Interviewer: The target is a phosphatase from Corynebacterium: MPFVERVREASGVIFDFNGTLSDDEAVLEKSYSLALNDLDLEPLKYGEYESLLGLSDVDISRRLVDARGASCDVEELLQALAARYSALSHGAELIASSTAELVKTLQSEGKKVGIVTGTSRQLLEPVLKENGLDSLIPNSVTIEDVTAGKPDPQGFLLGAKYLKVSPESVVVFEDSVAGVRAALRAQMCSVAVGANTAAAAIADFAFDSMGRAAEQYLCAG

The starting minibinder is: MKPMTEEEQERVVRELNVDRSPLDLFLENFGGDATSEELEDITIAFARKVAAAKADGASEEEINELRQMYMIAQTALARNRENE

Here is the predicted structure of the unmutated complex.
């Protein structure tokens, strides 16, 4: 089934946030670097952050703390991360206009739109508000809402429940292997966006970017 | 769909004297040491892709490429389970 037809038939659309709805991989990595420095922890090693892509911020933070033998807890790193991300993302236009237009179009078609993210609500909410998306996407699942991160399907299943749609009627936009696996396990249609070739290979559909996926749907109309 | 047996795949690699097998190339895309849990998900993903390609009227060549990926994923999963 072509991508456009699958989205048209969907009752729900769920977006991952970092690297998907928000084009922020570099900002997020820098936020981790600054947060580690704020806590007097060793900086990111070459390739270390890349090896953690797709995990929740809780899981990433736990691994970074554990690798450094640090006495601070994961919550301290998460709070520093959110503060640094908020500062770096302010005014940065991380959410493309075509992506925002897609969200508005899906809502106007009567679809339920949600977010399922591995980051904290403290990180997520200011960015949504700055970009005018907080009123458009009232339902989000964050790390505080789940007991297991992607590839566990818990977050996506909870997202579908909040949206009051069946999992089989949901299309998920994701940028990671873990996220695509979570969607598959949730029995949802997956759309990989971005540069991760492994995610693209196993997703039901794939695009080079969230903006390209948005344009494809919007231009078909 | 019938996966290529481990013995068949090993025979092909030995006969061609190639540096890397189709299975090795597949696993490199997924990080080298994919777990049985990951391979199970990947196998299901390719089964879905084969079904979708057939339903969408894709070319026989495209469908066969996806079948080959499915069979390689099944082979990787079977080998991984034997080593557990």

Designer: All structures here are computed, so every effect on binding is a prediction rather than a measurement.

Interviewer: The first trial makes E37R and R48D in the binder. E37 forms a salt bridge with target R185, while R48 pairs with target D204 and rests against L184. What happens?

Designer: The variant is expected to be a far weaker binder, and no reliable pose emerges. Each reversal would put like charges together, though their effects cannot be separated.

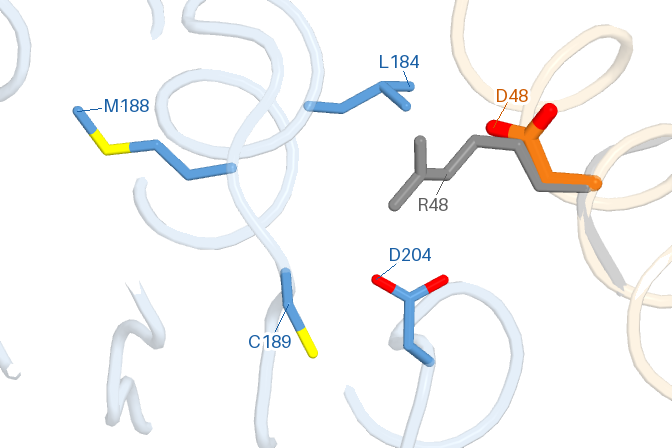
R48D overlaid on the earlier pose near target L184, M188 and D204, with the old side chain gray, the new one orange and target residues blue. In every panel, a dashed line is a polar contact in that particular model; the description keeps to bonds found in a majority of the models.

Interviewer: What about I44A? I44, in the binder's third helix, lies against target L184.

Designer: It is predicted to be tolerated, with about the same binding, and is not kept. Alanine only grazes L184. Binder R48 also leaves L184 but gains a hydrogen bond to the target's M188 backbone, which may compensate.

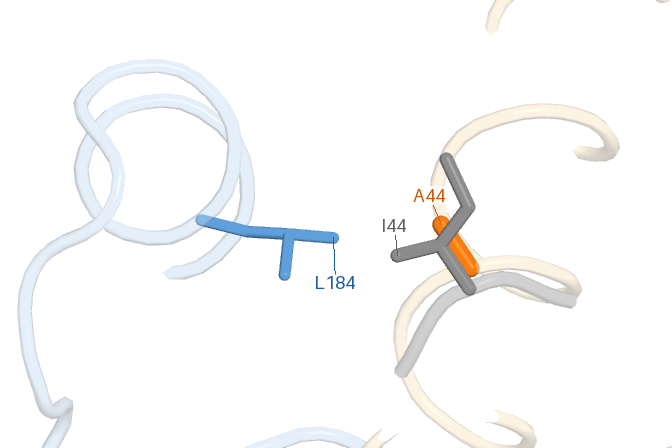
I44A beside target L184.

Interviewer: In the same helix, D41 forms salt bridges with target R181 and R185, and A45 touches target I202. How do D41T and A45M fare?

Designer: Together they are predicted to impair binding severely. The binder shifts, T41 has neither salt bridge, and M45 meets target A203 and D204. Lost charge and added bulk could both contribute.

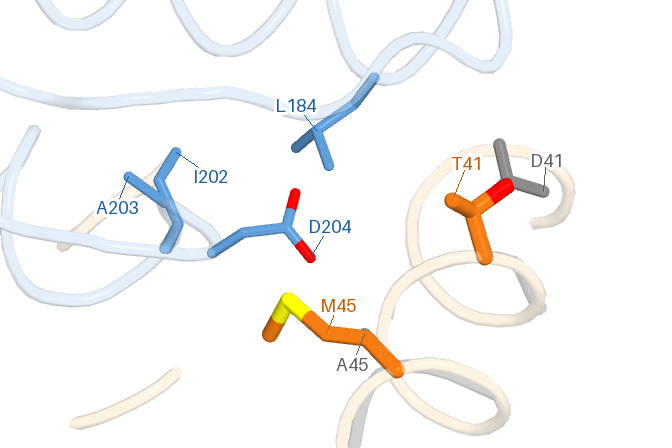
D41T and A45M near target L184, I202, A203 and D204, with the old binder overlaid on the new pose.

Interviewer: And D41Q with A45T, replacing the same arginine partner and I202 contact?

Designer: Again a much weaker binder is expected. The pose moves similarly, leaving Q41 brushing target Q187 and T45 with only faint contacts. A neutral amide probably cannot replace the carboxylate, though threonine may share the blame.

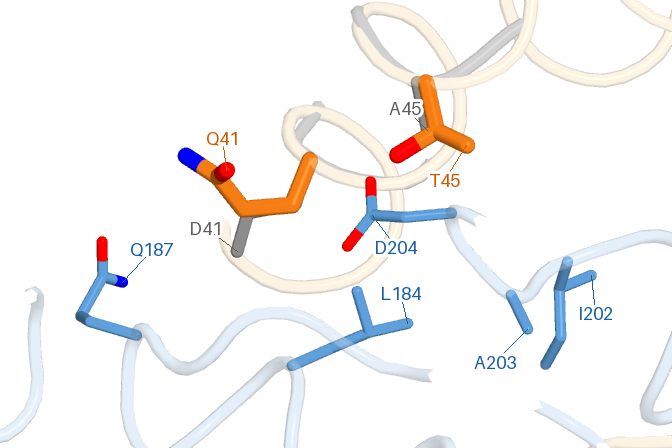
D41Q and A45T near target Q187, I202, A203 and D204, with the old binder overlaid on the new pose.

Interviewer: The next trial combines A45V, over target I202, with D56Y. D56 touches target M1 and hydrogen-bonds to its backbone.

Designer: That is predicted to be very damaging. V45 adds contact with target L184, but binder F46 loses I202, and Y56 trades M1 for target P2. Crowding or the missing hydrogen bond could be responsible.

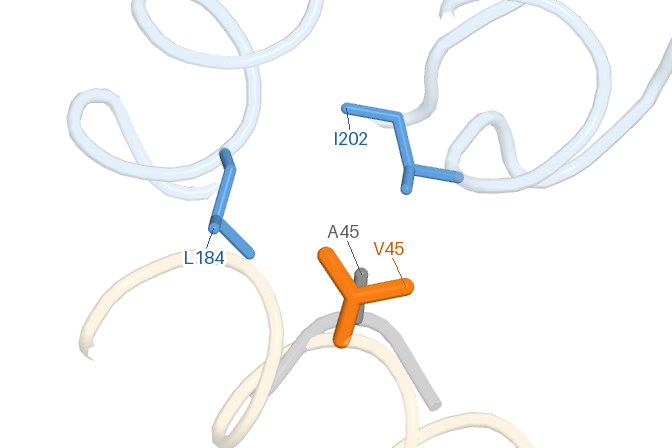
A45V beside target L184 and I202.

Interviewer: What of N17G and E38M? N17 is in a loop with no lasting target contact, and E38 forms a salt bridge with target R181.

Designer: This is expected to be a stronger binder, and it becomes the parent sequence. M38 still lies against R181, perhaps suiting the arginine's hydrocarbon stretch while binder D41 pairs with its charge. G17 makes no steady contact, but neither mutation can be credited alone.

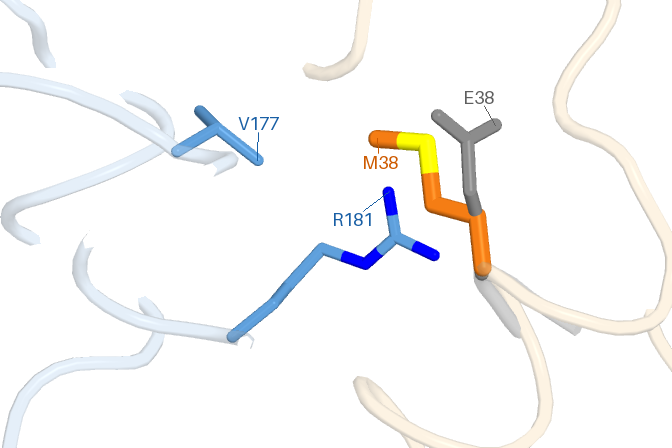
E38M beside target V177 and R181.

Interviewer: On that parent, D41Y alone replaces the aspartate that bridges target R181 and R185.

Designer: It is predicted to impair binding heavily, and the placement becomes uncertain. Tyrosine is bulky and neutral, so this spot likely needs a compact acid.

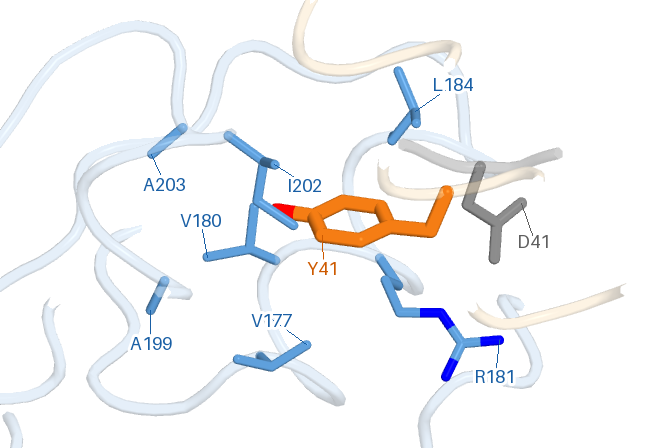
D41Y overlaid on the earlier pose near target R181, L184 and I202.

Interviewer: How about M38V with R48Y? M38 rests on target R181, and R48 contacts target L184 and D204.

Designer: Expect a far weaker binder, without a dependable pose. Tyrosine cannot form the salt bridge to D204, and valine may be too short to cover R181.

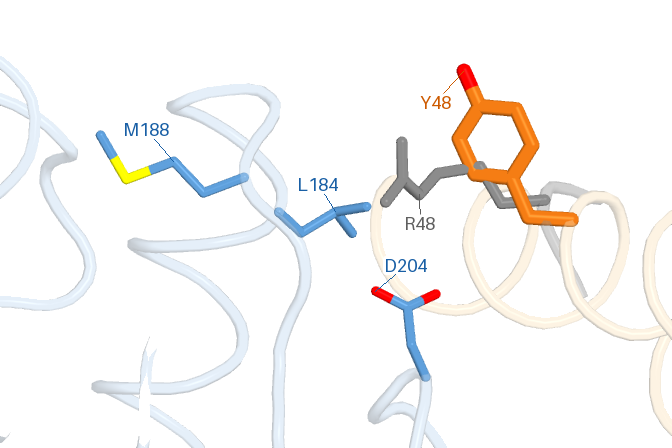
R48Y near target L184, M188 and D204.

Interviewer: And M38N with A45Y, changing contacts with target R181 and I202, respectively?

Designer: The pair is predicted to be highly damaging. No convincing complex forms, possibly because a ring cannot fit in alanine's place or because asparagine offers less nonpolar surface.

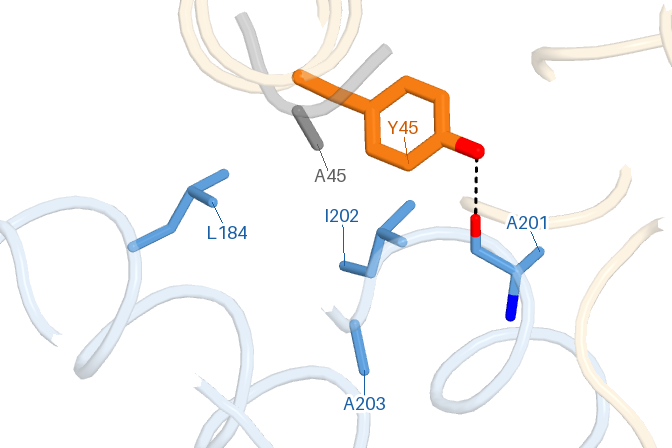
A45Y near target L184, A201, I202 and A203.

Interviewer: Then come N29E and K49L. N29, in the second helix, hydrogen-bonds to target T197 and touches A198. K49 lies on target I202 and hydrogen-bonds to the A203 backbone.

Designer: They are predicted to impair binding greatly, leaving no trustworthy pose. Leucine cannot supply lysine's hydrogen bond, and glutamate may be unwelcome beside the small, uncharged T197 and A198.

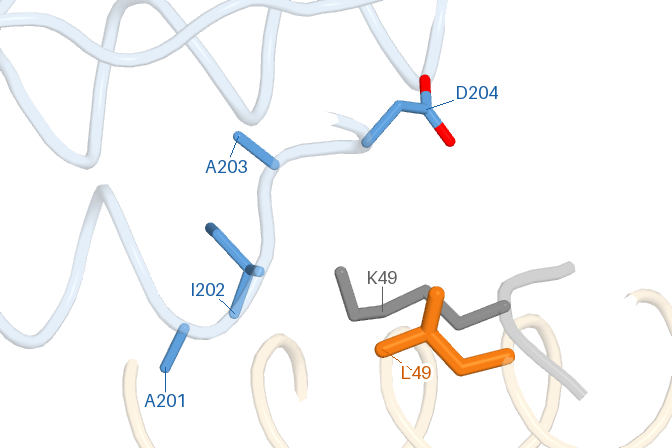
K49L near target A201, I202, A203 and D204.

Interviewer: Suppose K49L, at that same A203 contact, accompanies F46Y instead. F46 sits against target I202.

Designer: This too is expected to be a much weaker binder, with its position unresolved. The shared mutation casts suspicion on losing lysine, although tyrosine's hydroxyl could also suit the nonpolar contact poorly.

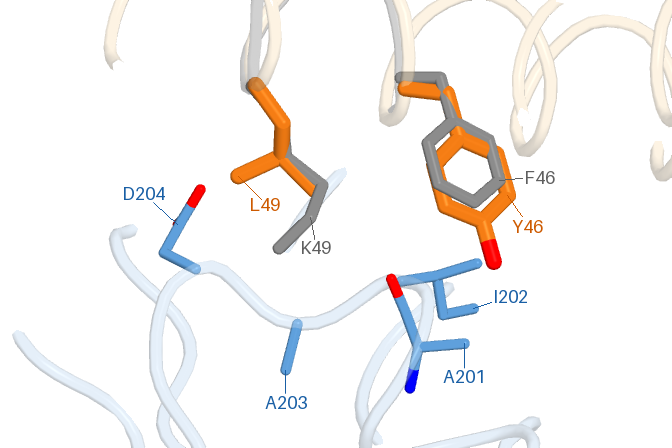
F46Y and K49L overlaid on the earlier pose near target A201, I202 and A203.

Interviewer: What about M1F with A45M? The binder's own M1 has no steady target contact, while A45 touches target I202.

Designer: The trial is predicted to be severely damaging and yields no credible pose. Since position 1 is outside the interface, crowding at 45 is the likelier cause.

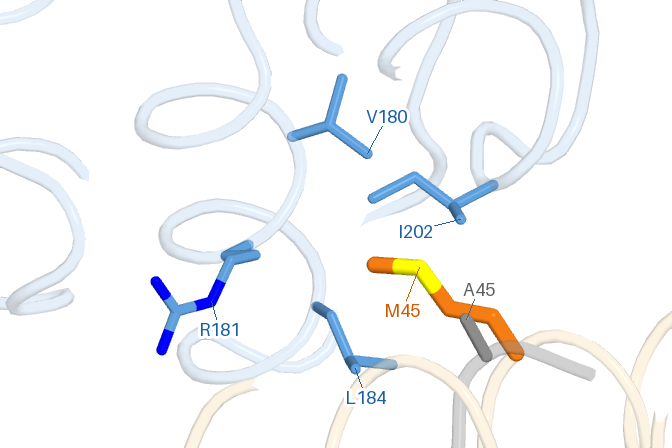
A45M near target V180, R181, L184 and I202.

Interviewer: F30 rests on target A198 and I202, and R48 pairs with target D204. What do F30Y and R48W do?

Designer: They are predicted to impair binding sharply, and the binder finds no clear placement. Tryptophan forfeits the salt bridge, while tyrosine brings a hydroxyl to a nonpolar patch. Either might matter.

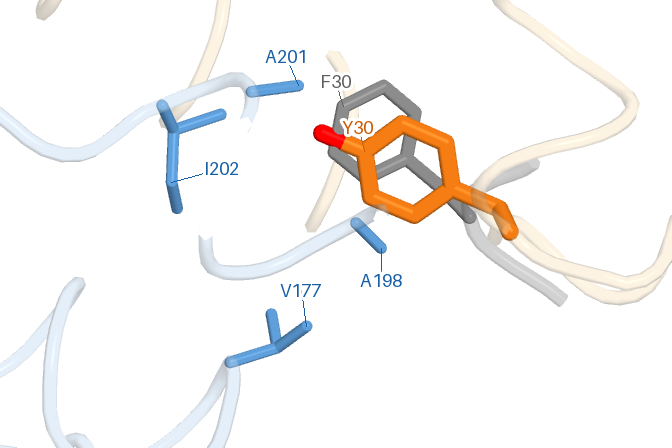
F30Y near target V177, A198, A201 and I202.

Interviewer: N29L alone replaces the asparagine that hydrogen-bonds to target T197 and touches A198.

Designer: It is predicted to be advantageous and joins the parent sequence. Leucine packs against T197, and binder F46 regains contact with target A201. A well-fitting nonpolar surface appears to be worth more here than the hydrogen bond.

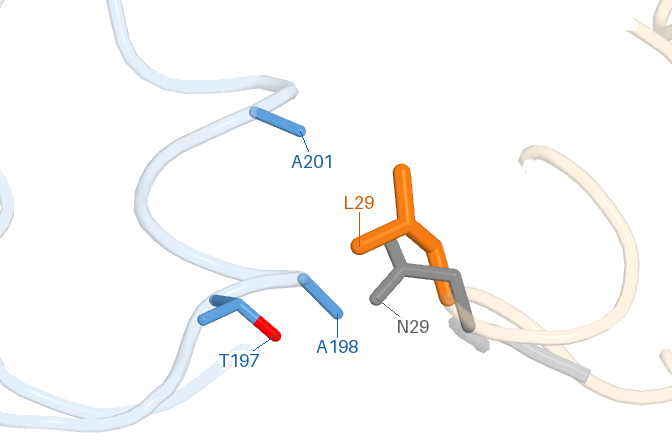
N29L beside target T197, A198 and A201.

Interviewer: Next are A34S, in a loop without steady target contact, and I42V, where isoleucine meets target I202.

Designer: These are predicted to improve binding, so both enter the parent sequence. V42 still touches I202, and S34 stays clear of the target. The contacts do not explain the gain or show which mutation provides it.

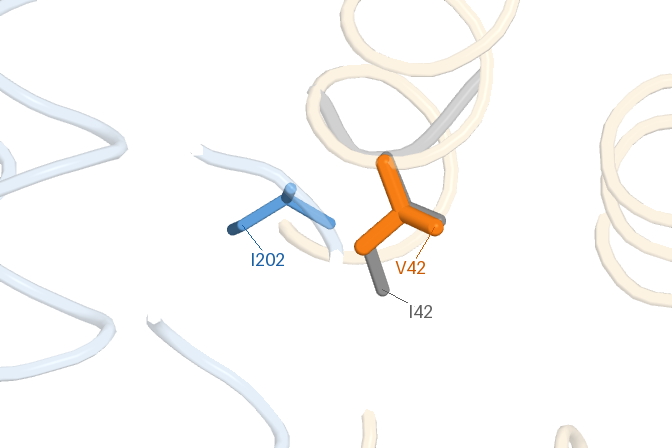
I42V beside target I202.

Interviewer: How do F30V and M38L fare? F30 covers target A198 and I202, and M38 lies along target R181.

Designer: The result is expected to be a far weaker binder. L38 keeps R181, but V30 has no steady contact, and binder F46 loses A201 and I202. Removing the ring probably loosens the whole nonpolar cluster, though M38L may contribute.

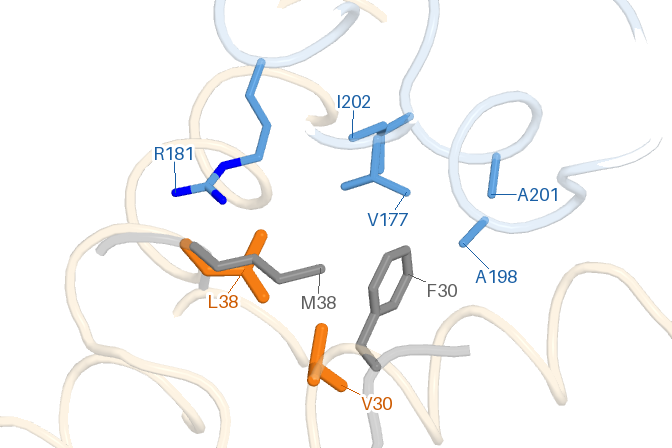
F30V and M38L near target R181, A198, A201 and I202.

Interviewer: And F30W, at that A198 and I202 patch, with D41E, at the salt bridges to target R181 and R185?

Designer: Although both keep their chemical character, they are predicted to be very damaging, with no reliable pose. Both side chains grow, suggesting that size matters at one or both sites.

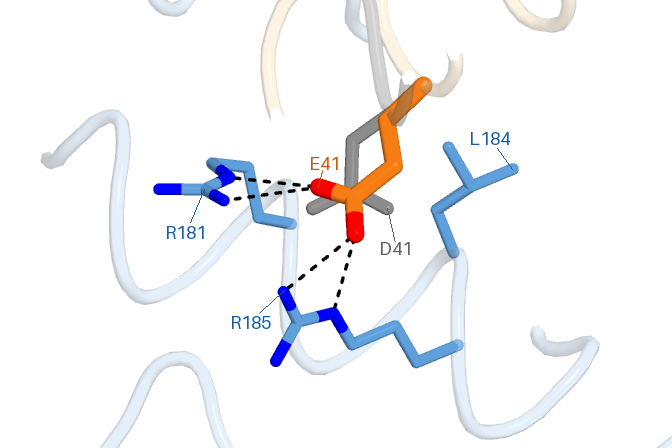
D41E near target R181, L184 and R185.

Interviewer: What about L29I, where leucine touches target T197 and A198?

Designer: It is predicted to impair binding, though less drastically, and leucine stays. Isoleucine keeps A198 but loses T197, and binder F46 slips off A201 and I202. Branching closer to the backbone likely fits this spot less well.

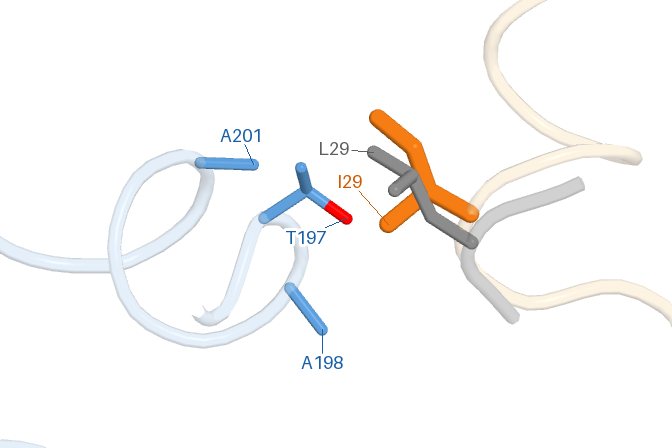
L29I beside target T197, A198 and A201.

Interviewer: Which design is best overall?

Designer: The one carrying N17G, N29L, A34S, E38M and I42V, which has a confidently modelled interface and is expected to be a far stronger binder than the start: MKPMTEEEQERVVRELGVDRSPLDLFLELFGGDSTSEMLEDVTIAFARKVAAAKADGASEEEINELRQMYMIAQTALARNRENE

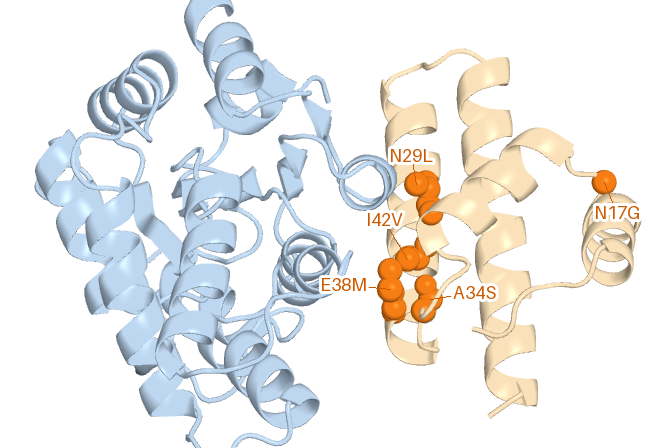
The final complex, with the target pale blue, the binder pale orange and the mutated side chains as orange spheres.

Interviewer: So what does this target want from a binder?

Designer: The predictions favor a closely fitted nonpolar cluster flanked by complementary charges. Binder L29 covers target T197 and A198, while F30, V42, A45 and F46 gather around target I202. Leucine is preferred at 29, phenylalanine at 30 and 46, and a tiny side chain at 45.

Target R181 and R185 call for acids, supplied by binder D41 and E37, with the flexible M38 alongside R181. Binder R48 pairs with target D204, and K49 and D56 hydrogen-bond to the backbone of target A203 and M1, respectively. Position 44 tolerates a smaller residue.

The models argue against replacing D41, removing the positive charges at 48 and 49, enlarging A45 or swapping the ring at 30. Apart from D41, those warnings rest wholly on paired mutations, so each position's share remains uncertain.